Q: The target is a BON domain-containing protein from Roseiarcus fermentans: MTDLGTQVANALHWNLAIPRHRVTAEEKQGLVVLQGVVELDQQKFCAEATARRVPGVVDVRNEIAVRDVNRLVGARREET

The starting minibinder is: PDEEELRELEELIAMVEAFIKNFRESVEELRRMERRGLSPETVAQQIRIMLESLEDFLEYFRYLLRRRLRRRRA

Backbone model:
Amino acid sequence: MTDLGTQVANALHWNLAIPRHRVTAEEKQGLVVLQGVVELDQQKFCAEATARRVPGVVDVRNEIAVRDVNRLVGARREET
Amino acid sequence: PDEEELRELEELIAMVEAFIKNFRESVEELRRMERRGLSPETVAQQIRIMLESLEDFLEYFRYLLRRRLRRRRA
Repeated sequence: MTDLGTQVANALHWNLAIPRHRVTAEEKQGLVVLQGVVELDQQKFCAEATARRVPGVVDVRNEIAVRDVNRLVGARREET
Repeated sequence: PDEEELRELEELIAMVEAFIKNFRESVEELRRMERRGLSPETVAQQIRIMLESLEDFLEYFRYLLRRRLRRRRA
């Protein structure tokens, strides 16, 4: 039997909508805390939904930050 | 297209690019797991997670495209 924290980590790791190695999950007694930095709001939402679907998770605290590339110096992209 | 539509399109493109990148990296990781002799059941479970996430993403992507492509430009 794989413990709950490992199940959550696997679900996040293999979910293609969540950027690899950008999100960590810590689990204690069914509470999952998500941390990390992603580039899209949809990525943050997907990570929380994925964690909540794992059997045994009671609640999820989503502390993931979404990086605003449009405001960061050096992150500007030019389009023609 | 107006500026809001361009921004929304750029966000959709960014989502697709990130998904493709994750897919490539995941396939490479699966090949390494097979070379190490991990059980076929373990590999199949991880492929199932990947397929479910692909289906969820595709449904979300279709929803966004339908909202943008319906007759708002007629």

A: All structures and effects here come from computational prediction, not from measurement.

Q: Does S26Q hurt binding?

A: Yes, it is predicted to. Ser26, on the binder's first helix, rests against the target's Trp14 and hydrogen-bonds to its Arg20. With glutamine, the binder can no longer be placed reliably. The longer side chain may crowd this spot.

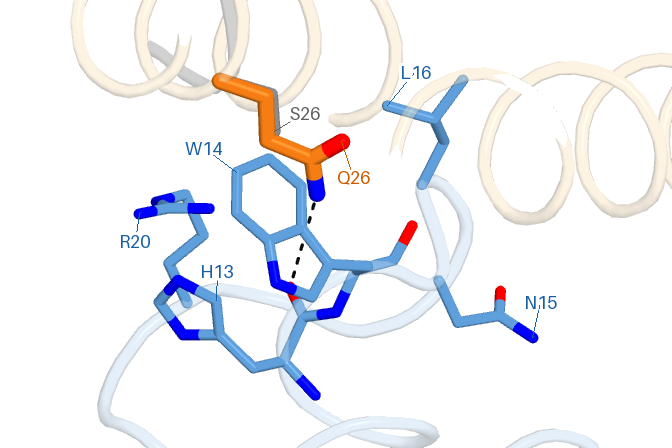
S26Q near the target's Trp14 and Arg20, with the old side chain gray, the new one orange and target residues blue. Throughout, dashed lines are the polar contacts of just the one model drawn; only those that persist from model to model count as bonds in the text.

Q: Does binding survive M50Q and Y60L intact?

A: No, predicted binding weakens, and the pose becomes uncertain. On the binder's second helix, Met50 lies against the target's Trp14 and Leu16, while Tyr60 hydrogen-bonds to its Gln42. Glutamine makes a greasy contact polar and leucine cannot form that bond, so either could be responsible.

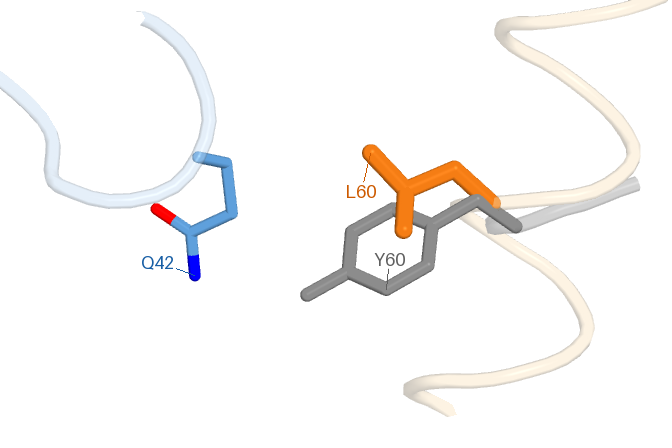
Y60L by the target's Gln42, with the mutant overlaid on the earlier pose.

Q: Consider S26V, I49K and S53R. Do they raise, lower or preserve binding?

A: They lower it in the prediction, leaving no dependable pose. The binder's Ser26 and Ile49 flank the target's Trp14, and its Ser53 hydrogen-bonds to the target's Leu16 backbone. Losing hydroxyls or adding long, charged side chains could each disrupt this patch.

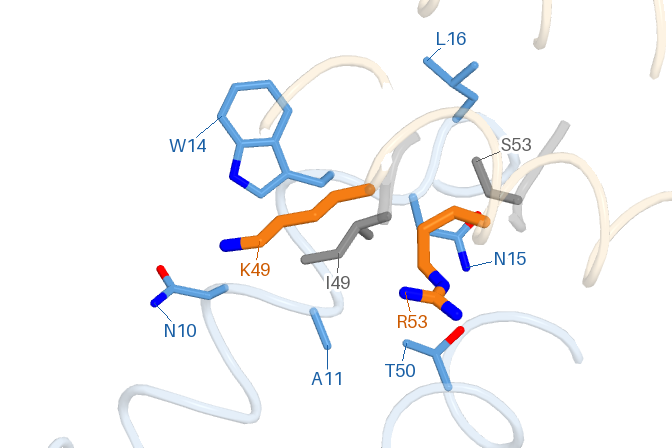
S53R and I49K near the target's Trp14, Asn15 and Leu16.

Q: Does S53D alone hurt?

A: Yes, modelled binding falls and the placement is doubtful. The binder's Ser53 nestles against the target's Asn15 and bonds to its Leu16 backbone. Aspartate probably brings unwelcome charge and bulk to a site suited to a small hydroxyl.

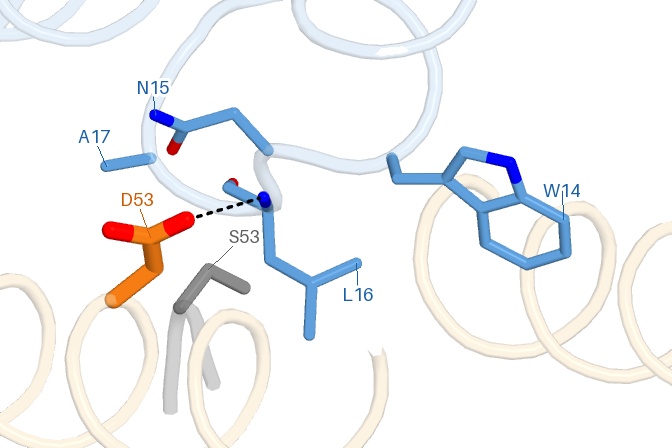
S53D beside the target's Asn15 and Leu16.

Q: Does binding come through M15K intact?

A: No, it is expected to weaken, with no trustworthy pose. Met15, on the binder's first helix, covers the target's Leu40 and Gln42. Lysine is similarly long, but its charge likely suits the leucine poorly.

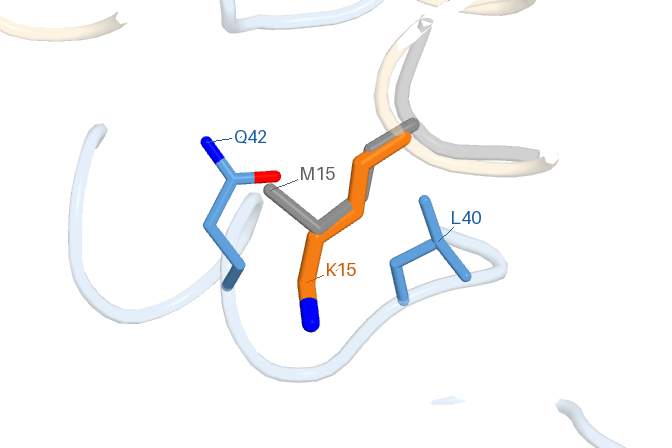
M15K by the target's Leu40 and Gln42.

Q: Consider E29Q. Which way does binding move?

A: Down, by prediction, and the pose is unresolved. The binder's Glu29 touches the target's Trp14, hydrogen-bonds to its His13 and forms a salt bridge with its Arg20. Glutamine keeps the shape without the charge, suggesting that the salt bridge matters. The starting design remains the incumbent.

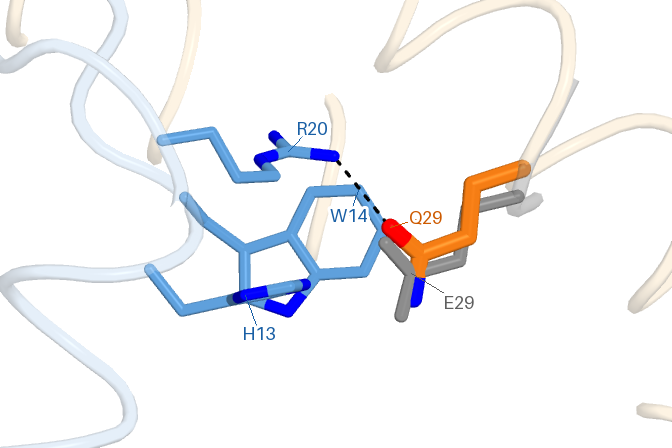
E29Q among the target's His13, Trp14 and Arg20.

Q: Does E11Y hurt binding?

A: No, it is predicted to help greatly, and the mutant becomes the incumbent. Glu11, on the binder's first helix, has no lasting target contact. Tyrosine reaches the target's Leu40 and hydrogen-bonds to its Asp41 and the Gln42 backbone, plausibly anchoring this end with both ring and hydroxyl. The binder's Ala14 also meets that leucine, although its Glu25 loses a salt bridge to the target's Arg20.

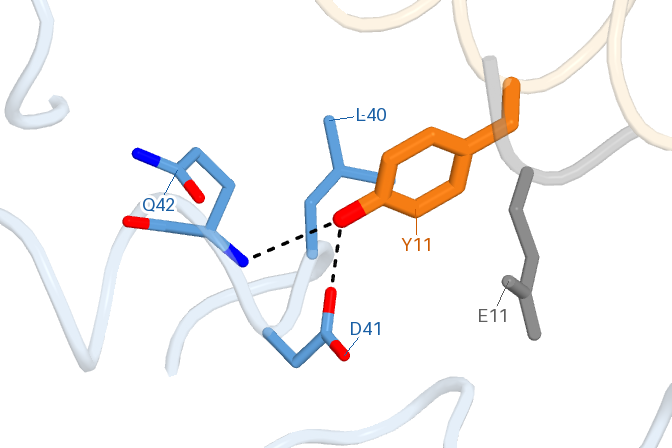
E11Y by the target's Leu40, Asp41 and Gln42.

Q: Does binding survive A14R, F23A and Y60W?

A: Yes, and predicted binding improves, so all three carry forward. The binder's Arg14 keeps alanine's contact with the target's Leu40, and its Ala23 still meets the target's Leu16. The binder's Trp60 gives up tyrosine's hydrogen bond but spreads across the target's Gln42, Phe45 and Leu72, the last also reached by the binder's Tyr11 and Leu64. Broader coverage may help, though no substitution can be credited alone.

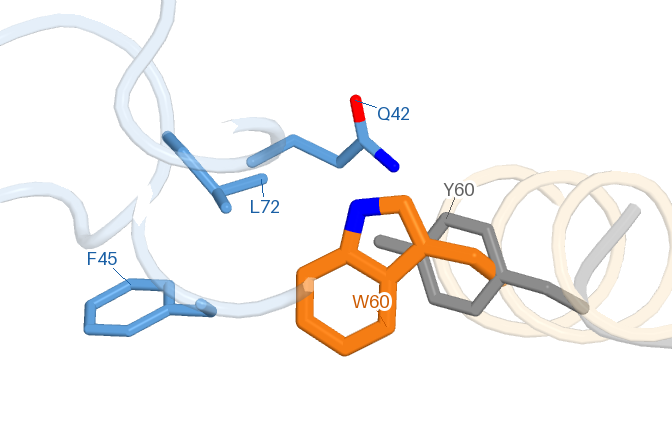
Y60W with the target's Gln42, Phe45 and Leu72.

Q: Consider E59R. Does it raise, lower or preserve binding?

A: It roughly preserves predicted binding, and the incumbent stays. Neither side chain at this position on the binder's second helix engages the target steadily, which probably explains why reversing the charge matters little.

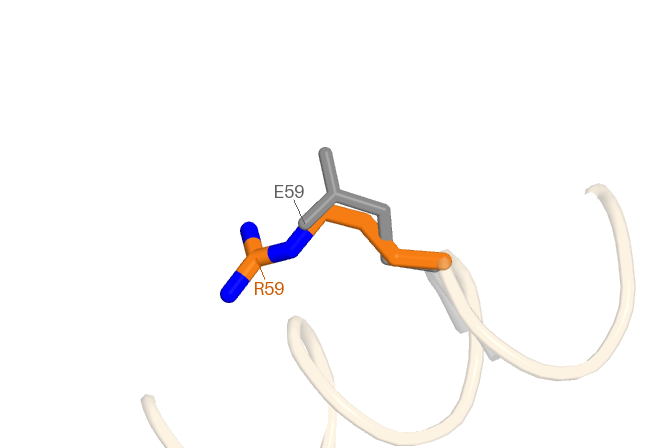
E59R, with no target residue near enough to draw.

Q: Do Y11H, R14A and L30E hurt?

A: Yes, the predicted loss is large and the pose unreliable. The binder's Tyr11 and Arg14 both lean on the target's Leu40, and histidine may be too short to reproduce tyrosine's hydrogen bonds. The binder also gains a charge where its Leu30 meets the target's Trp14. These effects cannot be separated.

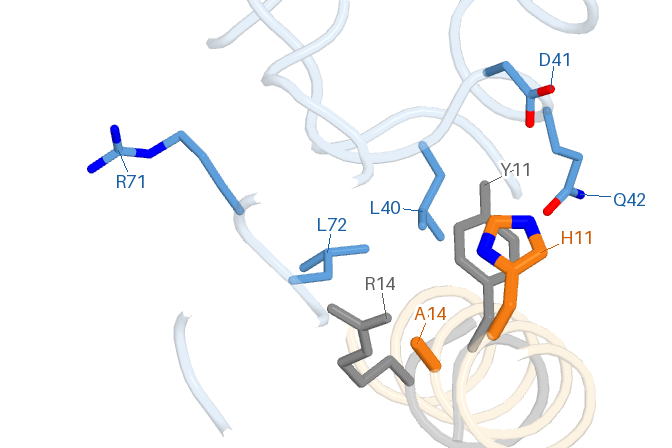
Y11H and R14A near the target's Leu40, Asp41 and Gln42.

Q: Does binding survive Q46K and Y63R intact?

A: Yes, it improves in the prediction, making this the incumbent. On the binder's second helix, Lys46 lies against the target's Trp14 as glutamine does, and position 63 stays unengaged. The binder's Trp60 gains a hydrogen bond to the target's Gln42, while contacts from the binder to the target's Phe45 and from its Leu64 to the target's Leu72 lapse. Lysine can interact favorably with an aromatic ring, but the contacts do not clearly explain the gain.

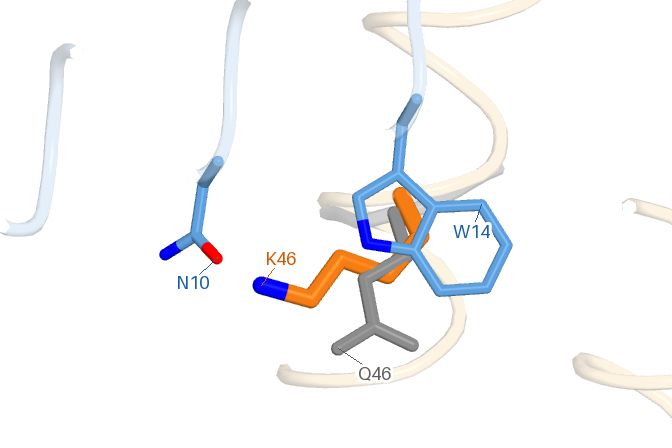
Q46K near the target's Asn10 and Trp14.

Q: Consider L12V, M15S and E52L. What happens to binding?

A: It is predicted to drop sharply. Binder positions 12 and 52 make no steady contact before or after, whereas its Ser15 only grazes the target's Leu40 and Gln42. The binder's Arg14 and Trp60 also lose their contact and hydrogen bond, respectively, with those residues. Despite new contacts elsewhere, losing methionine's bulk is the likeliest cause.

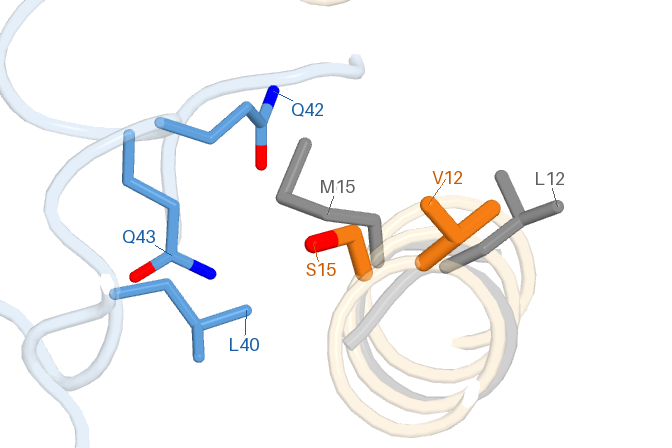
M15S and L12V near the target's Leu40, Gln42 and Gln43.

Q: Do I49Y, D56A and F57S hurt?

A: Yes, modelled binding declines. The binder's Tyr49 keeps isoleucine's contacts with the target's Ala11 and Trp14 and adds its Asn10. The binder's Ala56 forfeits a salt bridge to the target's Arg53, and its Ser57 just brushes the target's Ala17. Removing phenylalanine might loosen the binder's own core, but the cause is unclear.

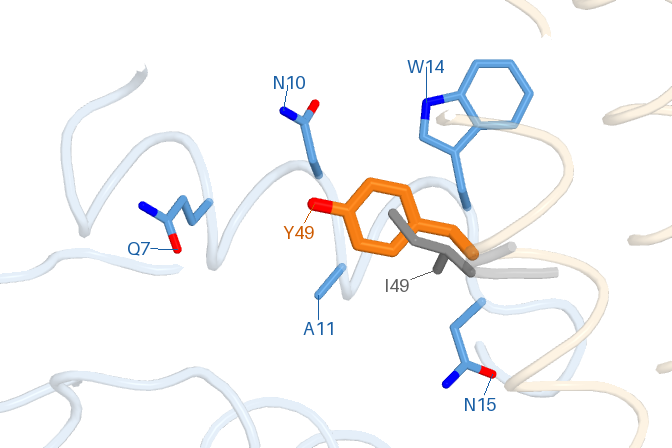
I49Y by the target's Asn10, Ala11 and Trp14.

Q: Does binding survive M15N, E25V and E29G?

A: No, it is predicted to weaken greatly, and the binder shifts. Its Asn15 still touches the target's Leu40 and Gln42, but its Val25 and Gly29 abandon the salt bridges to the target's Arg20. Glycine also drops the bond to the target's His13 and may destabilize the helix. The binder's Tyr11 loses hold of the target's Gln42, so both ends seem affected.

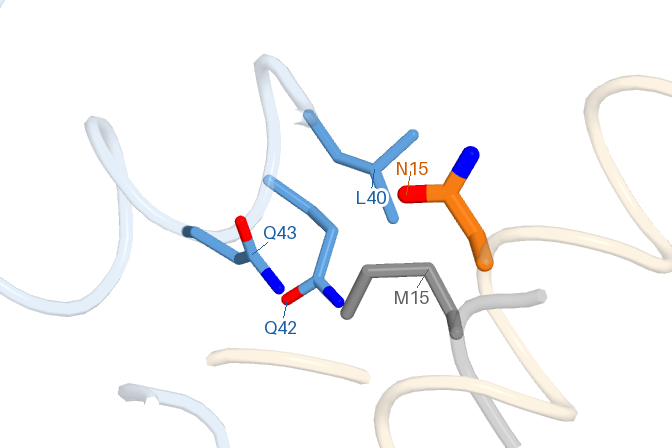
M15N beside the target's Leu40, Gln42 and Gln43.

Q: Consider M15S with I49Y. Is binding raised, lowered or preserved?

A: Lowered greatly, by prediction, with a displaced pose. The binder's Ser15 loses the target's Leu40, and its Asn22 loses a hydrogen bond to the target's Ile18 backbone. Its Tyr49 again reaches the target's Asn10 without rescuing the design. Both mutants containing M15S fare much worse, which points toward that substitution without isolating it.

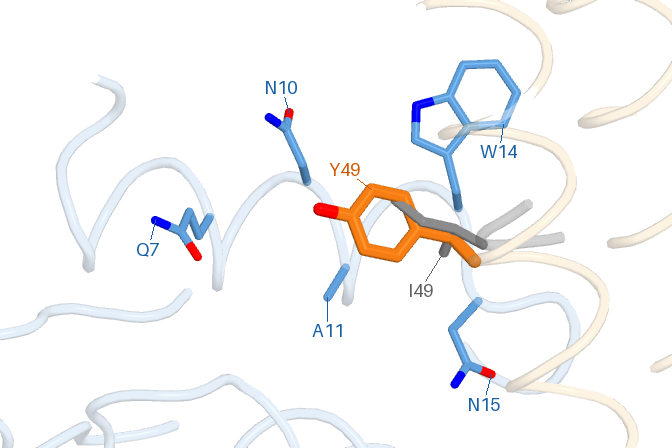
I49Y near the target's Asn10, Ala11 and Trp14.

Q: Do E52L and D56A hurt?

A: No, predicted binding is essentially unchanged, and the incumbent stays. Binder position 52 remains unengaged, and its Ala56 loses the salt bridge to the target's Arg53. That bridge appears dispensable, so the earlier losses involving these substitutions probably arise from their companions.

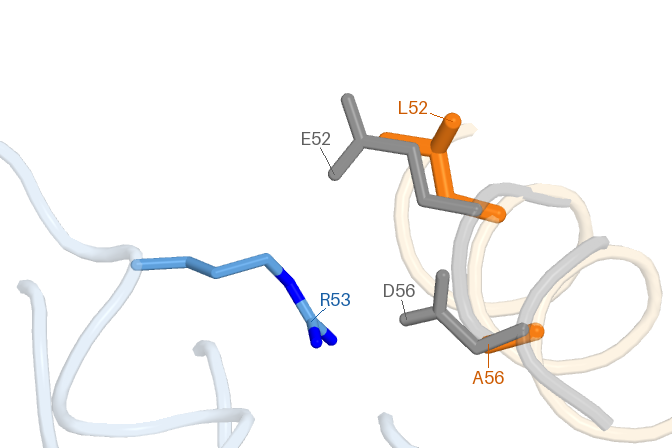
D56A and E52L near the target's Arg53.

Q: Does binding survive E4R, S26N and D56P intact?

A: No, computed binding weakens. The binder's Arg4 stays clear of the target, and its Asn26 retains serine's contacts with the target's Trp14 and Arg20. Proline removes the same salt bridge as alanine, but may also distort the binder's second helix. The binder's Arg32 now approaches the target's like-charged Arg20, another possible cost.

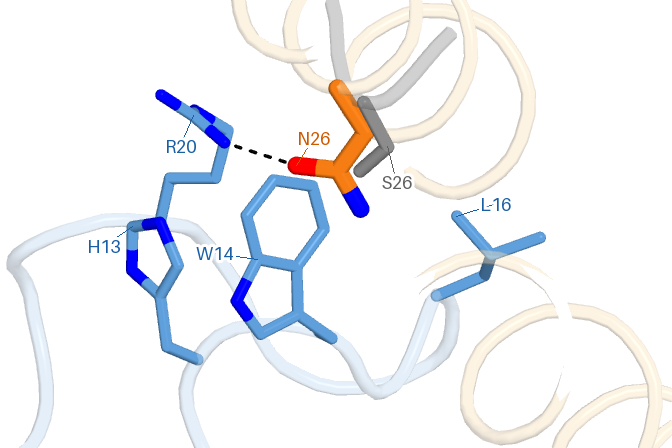
S26N by the target's Trp14 and Arg20.

Q: Consider Y11Q. What does it do to binding?

A: It lowers predicted binding. The binder's Gln11 gives up tyrosine's contacts with the target's Leu40, Asp41 and Gln42 and hydrogen-bonds to its Asp68 instead. The binder's Arg14 gains a salt bridge there too, but these polar links apparently cannot replace the ring and its hydroxyl.

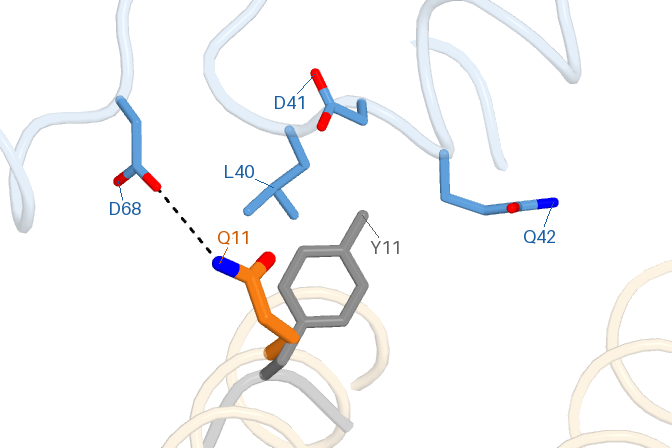
Y11Q with the target's Leu40, Asp41, Gln42 and Asp68.

Q: Do M15F, F19L and L30R hurt?

A: Yes, the predicted loss is large. The binder's Phe15 keeps methionine's contacts and adds the target's Ala17 and Gln43. Its Leu19 still meets the target's Leu16 and Ala17, and its Arg30, like leucine, only skims the target's Trp14. The contacts do not explain the drop, though a rigid ring may fit less well than flexible methionine.

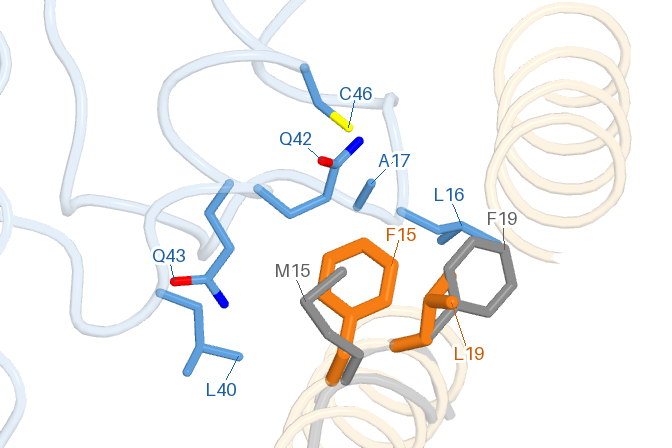
M15F and F19L near the target's Leu16, Ala17, Leu40 and Gln42.

Q: Which design is best overall?

A: The incumbent carrying E11Y, A14R, F23A, Q46K, Y60W and Y63R. It is predicted to bind far better than the start, with a confidently modelled interface: PDEEELRELEYLIRMVEAFIKNARESVEELRRMERRGLSPETVAQKIRIMLESLEDFLEWFRRLLRRRLRRRRA

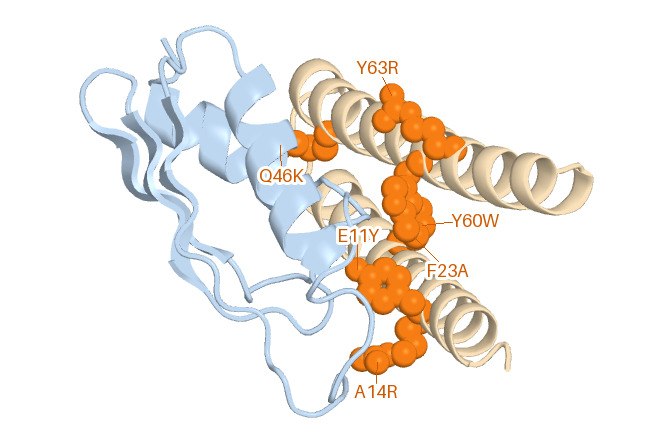
The final complex, with the target pale blue, the binder pale orange and side chains changed from the start as orange spheres.

Q: What does this target want from a binder?

A: Around the target's Leu40, Asp41 and Gln42, the predictions favor tyrosine at binder position 11, the clearest single gain, and flexible, nonpolar methionine at 15. The binder's Arg14, which bridges to the target's Glu39 in the final model, and its Trp60 fit here too, though they arrive together with F23A.

Around the target's Trp14 and Leu16, they favor keeping the binder's hydrophobic Phe19, Ile49 and Met50, its backbone-binding Asn22, and small serines at 26 and 53. The target's Arg20 suits acidic partners, especially the binder's Glu29. Binder positions 52, 56 and 59 look more forgiving.

The predictions argue against replacing the binder's Tyr11 or Met15, neutralizing its Glu29, putting glutamine at 26 or aspartate at 53, and, more tentatively, placing proline or glycine within the helices. Extra contacts alone do not guarantee better predicted binding.